Binding an Acidic Helix Beside a Histidine Loop: A Minibinder Worked Through Swap by Swap

How does a small helical protein hold a surface that is greasy and acidic at once? The target here is a redoxin domain-containing protein from Streptomyces. One of its helices carries L49, M53, A54 and L58, which call for nonpolar partners, but the acids E50, D57 and E61 are interleaved among them. Next to that helix lies the stretch H86, T87, R88 and G89, which adds a ring, a hydroxyl and a positive charge. A loop around L140 forms another edge. A binder has to bury some grease without leaving the acids unanswered.

Target sequence: MGDYVGDFALPGGSIEAGRFTRRTYMLCRQRGRVMLLFFSPALGRSDHLERLMAYADLLAERRQPPAWALWAISPDSLSSQEVTAHTRGLTTPLLADDDDGVARMFGLAPADSGRAPAVFLIAPDRTLLWKCLSPAPEALDVPGPFVQDLAH

The binder is a 67-residue minibinder, mostly helical. In the starting design, helix 1 places R8 at H86, L12 along T87, R88 and G89, F15 between M53 and R88, and both L19 and K22 at E50. Helix 2 places Y38 at L140, L41 at L58, L42 at A54 and A45 at D57, while R48 pairs with E61 and R49 with D57.

Starting design: SEREAARRMRALLDFLRELIRKYARKAASARSERKRRYKSLLLRAARRRLRRLLQSPEYRRYRELQQ

Predicted starting complex, target first:
């Protein structure tokens, strides 16, 4: 898939120095980064949260340019996401897509359909490099370049 | 605020310890190599998260308040 990804802006937050700092997250502002977007209809589900944490842990081992960033996107409220961040030790930015509009822009089924997590890898030039819809529960699906990093 | 921070730290410690137990159990009982590798990866990551937490200033302060 070489299609360009549309821009979006969402409210979100992440824990910084022990506090959940709220800000607007804009895809167009992520210059020079590879973006991994993790969509979930409900981050309170332990299986979705654990998969997000697995991606975050794999990215934390990455040392080669370009820089990669991971955002989690769900219709959960910012208040709910703040609690989740503190009680689960998440530093990943958690973005509130409360009308599911960004998920729909990415072609995902409605949140209330019980959709599986979905992951998109986006190049710094906004080209879609890879996506995984409905990942297998027993395996961590990763993009090919990421797999080479894991082999080391 | 101190009391809430302590509750959050206890919740986080309990969560990570339970996660480690869960992944160790799932890795040991996995019936395929692919499942075993995946659960082992998750187990290593969870142990790393707990190690980092135990080395954090927030945990040091939590320990001080428990005395």
């Amino acid at each position: 898939m070489g299609d360009y990804v549309g821009d979006f802006a969402l409210p979100g937050g992440s824990i910084e120095a022990g506090r959940f700092t709220r800000r607007t997250y804009m895809l167009c502002r992520q210059r020079g980064r590879v973006m991994l977007l993790f969509f979930s209809p409900a981050l309170g589900r332990s299986d979705h949260l654990e998969r997000l944490m697995a991606y975050a842990d794999l990215l934390a081992e990455r040392r080669q340019p370009p820089a990669w960033a991971l955002w989690a996107i769900s219709p959960d409220s910012l208040s709910s996401q703040e609690v989740t961040a503190h009680t689960r030790g998440l530093t990943t930015p958690l973005l509130a897509d409360d009308d599911d509009g960004v998920a729909r822009m990415f072609g995902l089924a409605p949140a209330d359909s019980g959709r599986a997590p979905a992951v998109f890898l986006i190049a710094p030039d906004r080209t879609l490099l890879w996506k995984c819809l409905s990942p297998a529960p027993e395996a961590l699906d990763v993009p090919g370049p990421f797999v080479q990093d894991l082999a080391h | 605020s101190e009391r809430e921070a302590a509750r959050r730290m206890r919740a986080l410690l309990d969560f990570l310890r339970e996660l480690i137990r869960k992944y160790a159990r799932k890795a040991a009982s996995a019936r395929s190599e692919r499942k075993r590798r995946y659960k082992s990866l998750l187990l290593r990551a969870a142990r790393r998260r707990l190690r980092r937490l135990l080395q954090s200033p927030e945990y040091r302060r939590y320990r001080e308040l428990q005395q």

All structures and outcomes here are computed, not measured: a model builds each interface, and its score gives the predicted effect on binding. Each variant is compared with the baseline, meaning the best design so far.

Q: R8 sits near the start of the binder's helix 1. What happens with R8→Y, which trades a long positive side chain for an aromatic one?

A: The variant is predicted to bind far worse, so the starting design remains the baseline. R8 lies against the target's H86 beforehand. With Y8, the model finds no placement it can trust, so there is no dependable new contact to read. A tyrosine beside a histidine is not an obviously bad pairing, and the contacts leave this result unexplained.

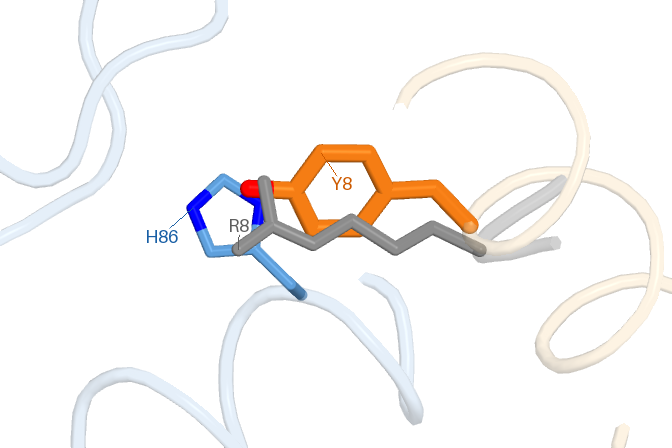
R8→Y, laid onto the earlier design's pose near target residue H86, with the old side chain gray, the new one orange and the target blue. Throughout, dashed lines are the polar contacts of just the one model drawn; the text follows the consensus of the predictions, so the two can differ.

Q: L53 lies toward the end of the binder's helix 2. What does L53→Q do, replacing a greasy side chain with a polar one of similar size?

A: The modelled interface improves, and the design with Q53 becomes the baseline. Neither L53 nor Q53 makes a steady contact with the target, so the gain can't be traced to a new partner across the interface. The contacts simply don't explain it.

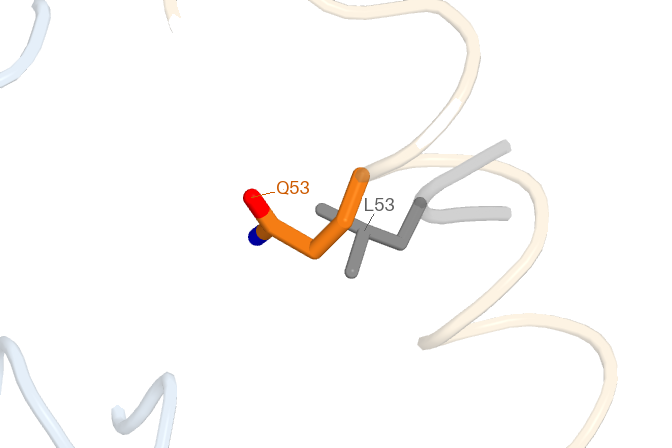
L53→Q, with no target residue close enough to be drawn.

Q: Three leucines change together in L12→E/L19→R/L41→Y, the first two on helix 1 and the third on helix 2. How does the interface respond?

A: This variant is far inferior by the score, and the baseline stays. Beforehand, L12 covers T87, R88 and G89, L19 lies against E50, and L41 touches L58 and E61. None of the replacements has a reliably modelled position. Giving up three nonpolar side chains at once probably costs too much packing, though the variant can't show which loss matters most.

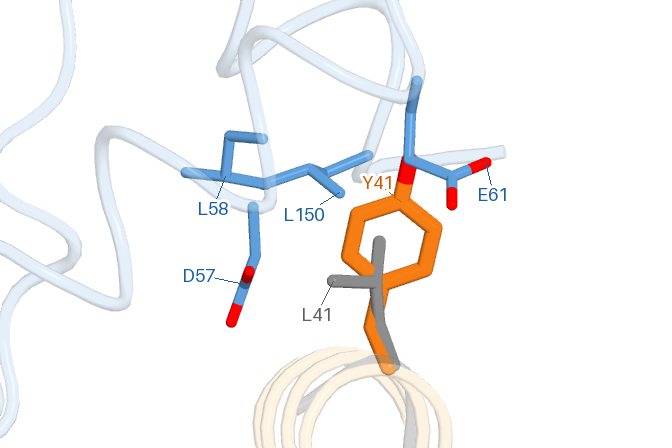
L41→Y, laid onto the earlier design's pose near target residues D57, L58, E61 and L150.

Q: What about a milder pair on helix 1, L12→A/F15→Y, where one side chain shrinks and the other keeps its ring but gains a hydroxyl?

A: The pair is computed to be strongly unfavorable, and the baseline is unchanged. L12 had rested on T87, R88 and G89, and F15 on M53 and R88. The model gives no trustworthy arrangement for A12 or Y15, so what replaces those contacts is unknown. The two swaps can't be separated, and the contacts offer no firm reason.

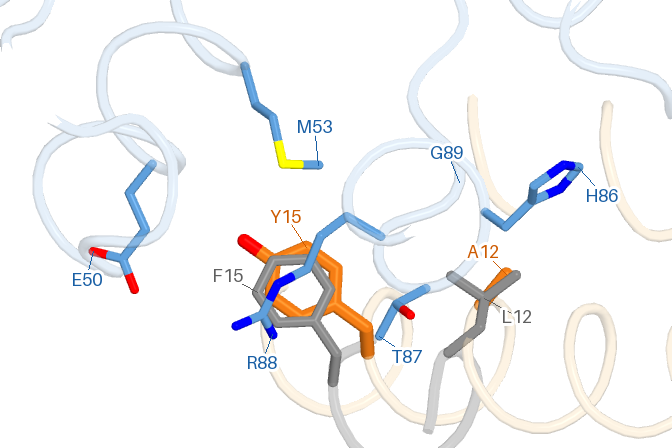
L12→A/F15→Y near target residues E50, M53, H86, T87, R88 and G89.

Q: R8→L/F15→S removes a charge at one position and an aromatic ring at another, both on helix 1. Does the interface tolerate it?

A: No, the variant is predicted to bind far worse, and it is not carried forward. R8 touches H86 and T87 in the baseline, while F15 fills the space by M53 and R88. Neither L8 nor S15 comes with a dependable pose. Serine is small and polar, so it likely can't replace the packing of a phenyl ring, but the share owed to L8 stays open.

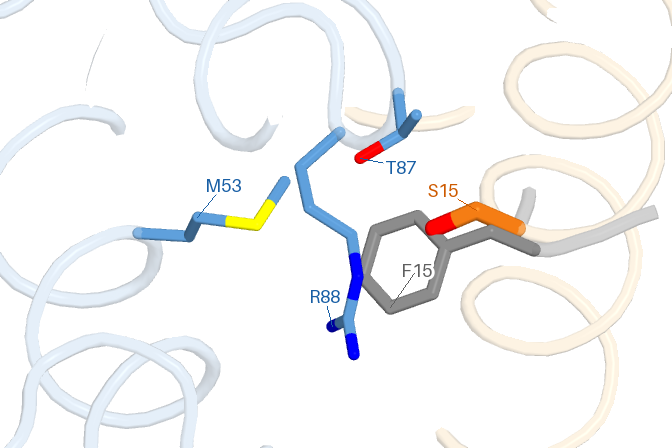
F15→S near target residues M53, T87 and R88.

Q: In L12→Q/F15→Y, position 12 keeps much of its length but becomes polar, and position 15 becomes tyrosine. Is that a better compromise?

A: By the score it is far inferior, and the baseline holds. The contacts at stake are L12 with T87, R88 and G89, and F15 with M53 and R88. Again the model settles on no convincing position for either new residue. Glutamine is a poorer nonpolar partner than leucine, which may contribute, yet the tyrosine changes at the same time and could matter too.

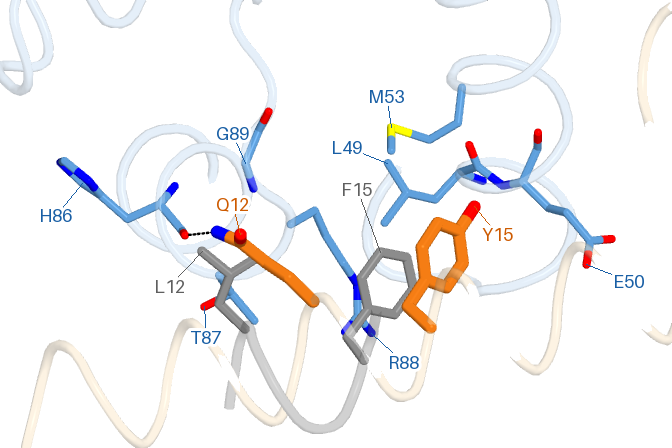
L12→Q/F15→Y near target residues L49, E50, M53, H86, T87, R88 and G89.

Q: R8→K/L12→I is conservative at both helix 1 positions: the charge stays at one, and a branched nonpolar side chain stays at the other. Does similarity protect the interface?

A: Not fully, since the variant is predicted to bind worse and the baseline stays. K8 still touches H86 but no longer T87, whereas I12 keeps T87, R88 and G89 and adds H86. Elsewhere, Y38 reaches D141 and K39 forms a salt bridge with it, but R49 loses its side-chain hydrogen bond to the backbone of G89. That lost bond may outweigh the gains, although the contacts don't settle the matter.

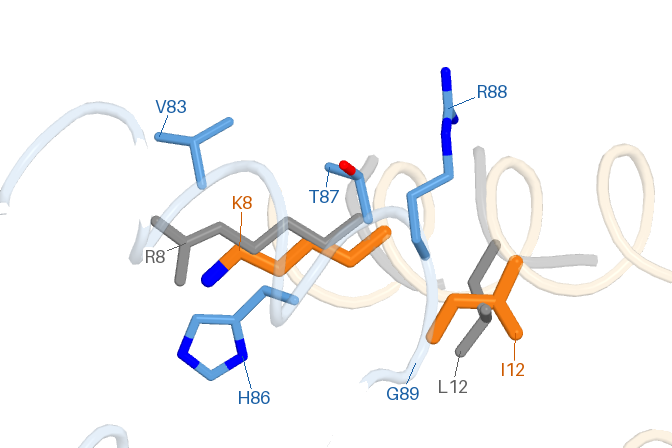
R8→K/L12→I near target residues V83, H86, T87, R88 and G89.

Q: R8→Y/K39→Y places one tyrosine near the start of helix 1 and another near the start of helix 2, replacing a positive charge each time. What do the two do together?

A: Together they are predicted to bind far better, and this design becomes the baseline. Y8 keeps R8's contacts with H86 and T87. K39 has no steady partner beforehand, but Y39 both packs against E138 and hydrogen-bonds to it. Y23 also gains a hydrogen bond to E50, and Y38 reaches A139, while K22 loses its packing on E50 and L41 its touch on E61. Tyrosine's mix of ring and hydroxyl plausibly suits an acid at the interface edge. Because R8→Y fares badly alone in the starting design, and K39→Y is not tested alone, neither swap can claim the gain.

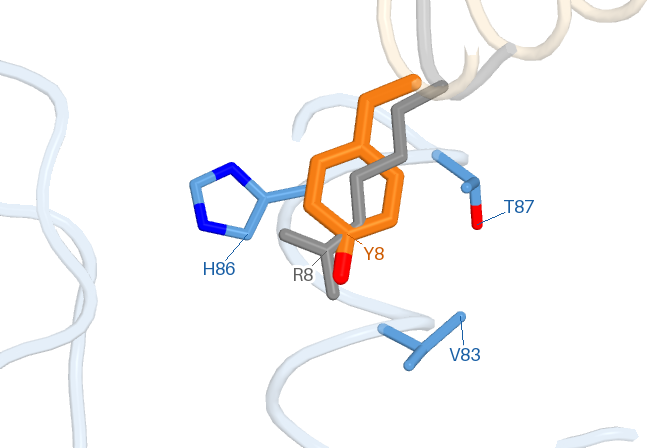
R8→Y near target residues V83, H86 and T87.

Q: A45 faces the target from helix 2. Does A45→L, a larger nonpolar side chain in the same place, add anything?

A: The swap is predicted to be about neutral, so the baseline stays. A45 touches D57, and L45 keeps that contact while adding L58. R49 also packs against D57, but L42 lets go of A54. The new nonpolar contact and the lost one may roughly cancel.

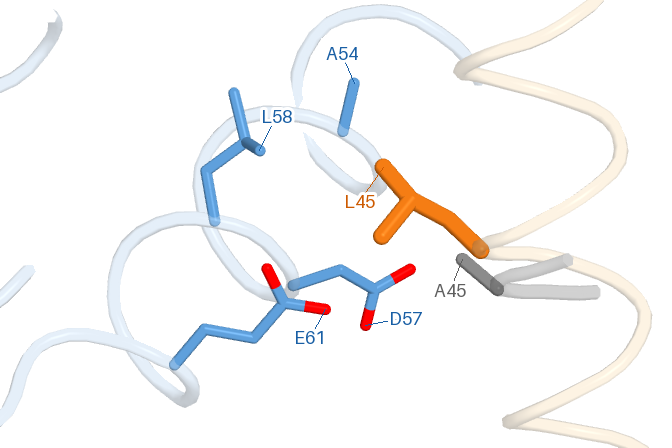
A45→L near target residues A54, D57, L58 and E61.

Q: Y8→Q/L19→H/R37→W makes position 8 polar without a ring, turns a helix 1 leucine into histidine and adds a large aromatic on helix 2. What is the combined effect?

A: The modelled interface deteriorates badly, and the baseline is kept. Q8 still touches H86 and T87, and W37 finds L58 where R37 had no steady partner. Y38 also meets A54, and L41 meets E61. On the other side of the ledger, H19 loses L19's contact with E50, Y23 loses its hydrogen bond to the same acid, and F15 moves off L49. The weakened hold around E50 is a likely cost, but the three swaps can't be told apart.

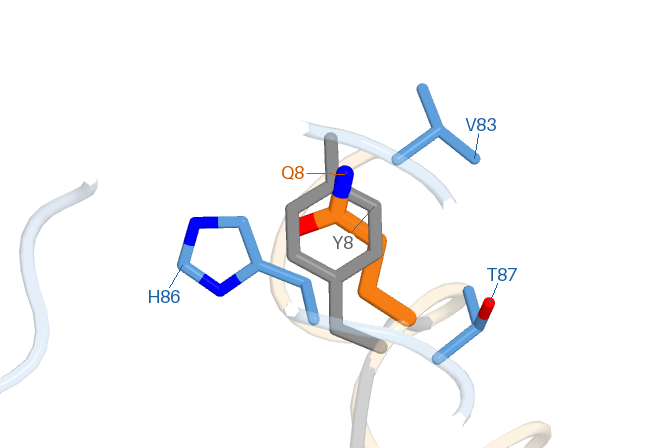
Y8→Q near target residues V83, H86 and T87.

Q: Y23 lies toward the end of helix 1. What does Y23→E do on its own, exchanging an aromatic side chain for an acid?

A: This single swap is computed to be highly unfavorable, and the baseline stands. Y23 hydrogen-bonds to the target's E50, but E23 makes no steady contact, and the whole binder settles in a different pose. An acid facing an acid probably repels it, which fits the loss.

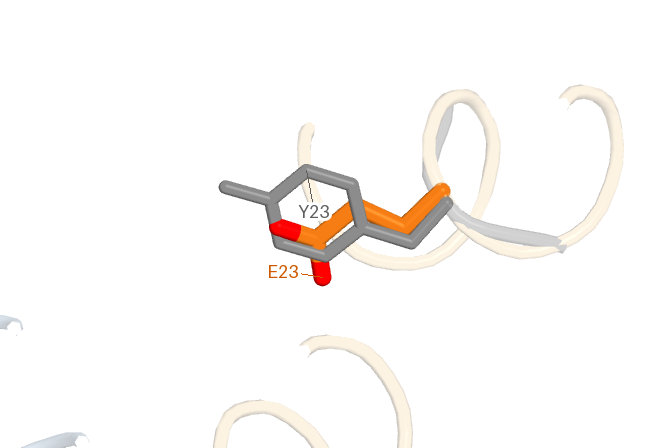
Y23→E, with the old binder laid onto the new pose and no target residue close enough to be drawn.

Q: F15→Y/A45→L/L54→K adds a hydroxyl on helix 1, a larger nonpolar side chain on helix 2 and a positive charge near that helix's end. Where does the balance fall?

A: It falls close to even: the variant is predicted to be harmless but no real gain, and the baseline does not change. Y15 keeps M53 and R88 but loses L49. L45 holds D57 and adds L58, and K54, like L54, has no steady partner. R48 now packs against E61, while L42 loses A54. Small gains and losses appear to offset one another.

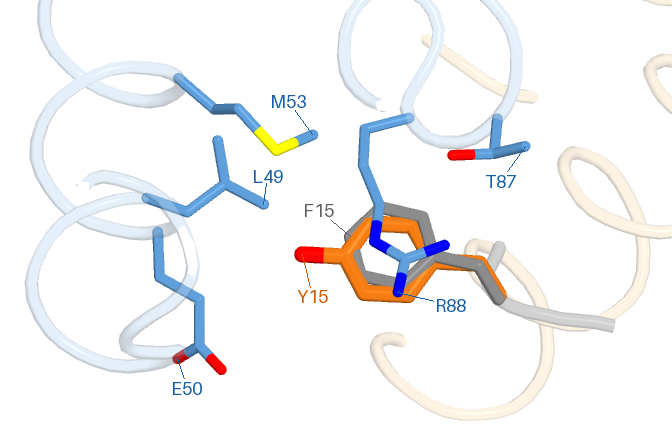
F15→Y near target residues L49, E50, M53, T87 and R88.

Q: L12→I/Y39→E/E58→M reshapes a nonpolar side chain, puts an acid at position 39 and removes one from helix 3. Is the trio tolerated?

A: It is predicted to be very harmful, and the baseline remains. I12 preserves the contacts with T87, R88 and G89. E39, however, loses both the packing and the hydrogen bond that Y39 has with E138, and like charges are a plausible cause. E58 only grazes G18 beforehand, and M58 has no steady contact. F15 also leaves L49, and R49 loses its hydrogen bond to the backbone of G89. With three swaps made together, the blame can't be assigned to one.

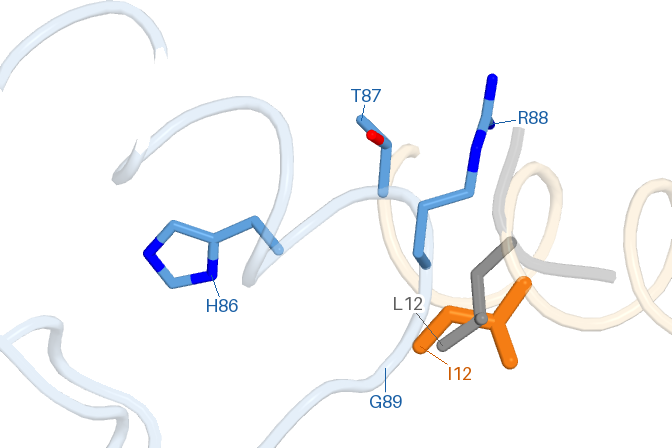
L12→I near target residues H86, T87, R88 and G89.

Q: L12→A/F15→Y/A45→L shrinks one helix 1 side chain, adds a hydroxyl to another and enlarges a third on helix 2. How does this trio fare?

A: The trio is superior by the score, and it becomes the baseline. L12's side chain gives up T87, R88 and G89, but the backbone of A12 now hydrogen-bonds to the backbone of T87. Y15 keeps L49, M53 and R88. L45 spans A54, D57 and L58, taking over the A54 contact that L42 drops. R48 packs against E61, R49 against D57, and R52 forms a salt bridge with D57. Better nonpolar cover beside well-answered acids may explain the gain. It belongs to the combination, since A45→L alone is about neutral.

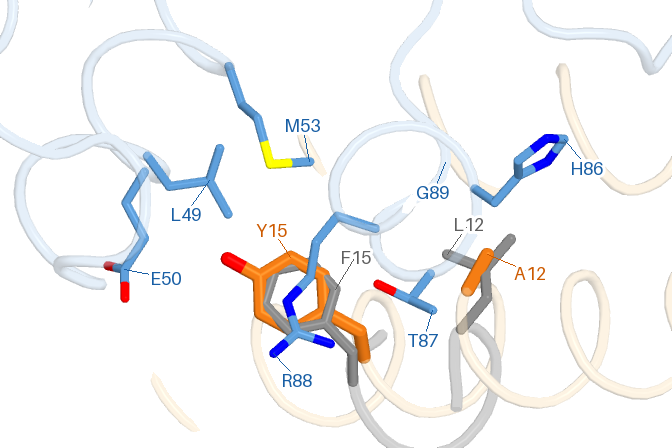
L12→A/F15→Y near target residues L49, E50, M53, H86, T87, R88 and G89.

Q: Q67 is the last residue of the chain, in a loop. Does Q67→S, a shorter polar side chain, matter?

A: Hardly: the predicted binding is about the same, and the baseline is retained. Neither Q67 nor S67 steadily touches the target, which fits the flat result.

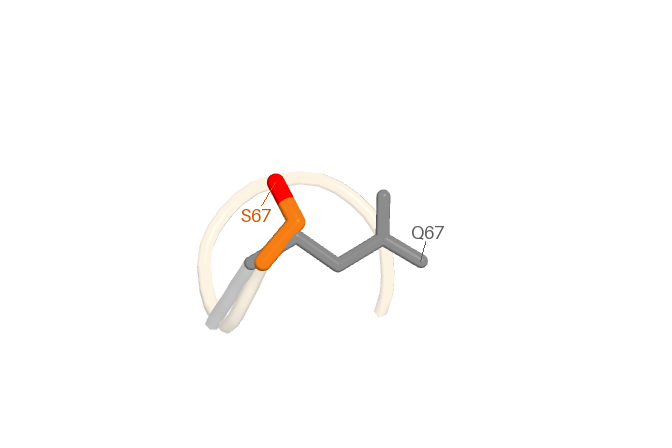
Q67→S, with no target residue close enough to be drawn.

Q: E33→G removes a charged side chain altogether, near the start of helix 2. Does the interface notice?

A: The swap is computed to be close to neutral, and the baseline stays. E33 has no steady target contact, and neither does G33. Glycine generally makes a helix more flexible, but no clear penalty appears here.

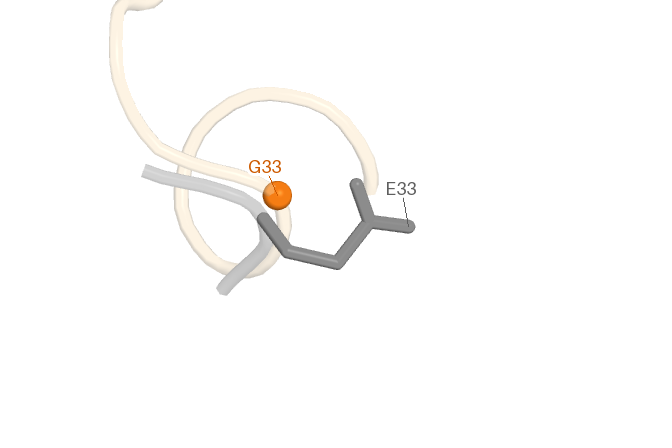
E33→G, with no target residue close enough to be drawn.

Q: R7→A/R63→L removes two of the binder's positive charges, one on helix 1 and one on helix 3. What follows?

A: Little changes, as the pair is predicted to be roughly neutral and the baseline stands. None of the four side chains, old or new, holds a steady target contact, so direct binding has little to gain or lose.

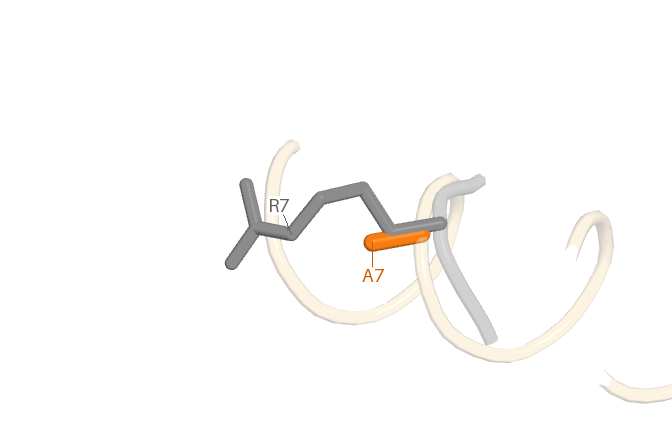
R7→A, with no target residue close enough to be drawn.

The best design overall is therefore the one with R8→Y/L12→A/F15→Y/K39→Y/A45→L/L53→Q, and it is predicted to bind far better than the starting design.

Final design: SEREAARYMRAALDYLRELIRKYARKAASARSERKRRYYSLLLRLARRRLRRQLQSPEYRRYRELQQ

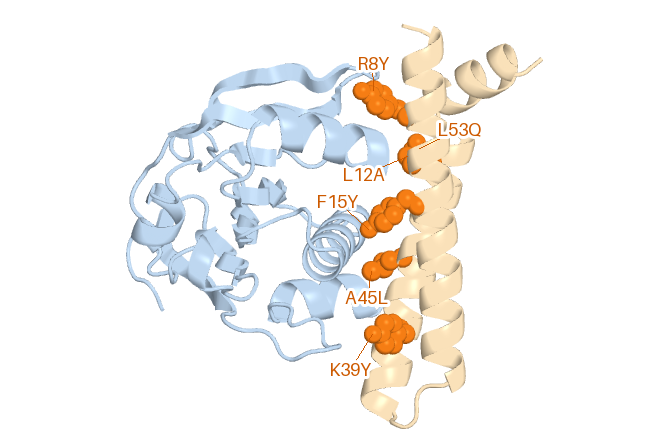
The whole final complex, with the target pale blue, the binder pale orange and the side chains that differ from the start shown as orange spheres.

What does this target want from a binder? The predictions favor aromatic side chains at several points. Y8 meets H86 and T87, though tyrosine there succeeds only alongside other changes. Position 15 favors a ring against L49, M53 and R88: phenylalanine and tyrosine both appear in strong designs, while serine appears only in a failed pair. Y23 answers E50, and Y38 and Y39 cover the loop from E138 to L140.

Nonpolar side chains belong at 19, near E50 and M53, and at 45, over A54, D57 and L58. Position 12 depends on context: leucine works, and alanine works in the final combination but not in an earlier pair.

The acids favor positive partners. K22 pairs with E50, K35 with E138, R44 and R48 with E61, and R49 and R52 with D57. One caution is that R48 also sits close to the target's own R63, a like charge.

What to avoid is clearest at position 23, where an acid facing E50 does great predicted harm by itself. An acid at 39, facing E138, is suspect for the same reason, though it is tested only in a trio. Polar or charged replacements at 12 and 19 also appear only in losing combinations. Away from the interface, the swaps tried at 7, 33, 63 and 67 change little, while L53→Q is a reminder that a helpful swap need not touch the target.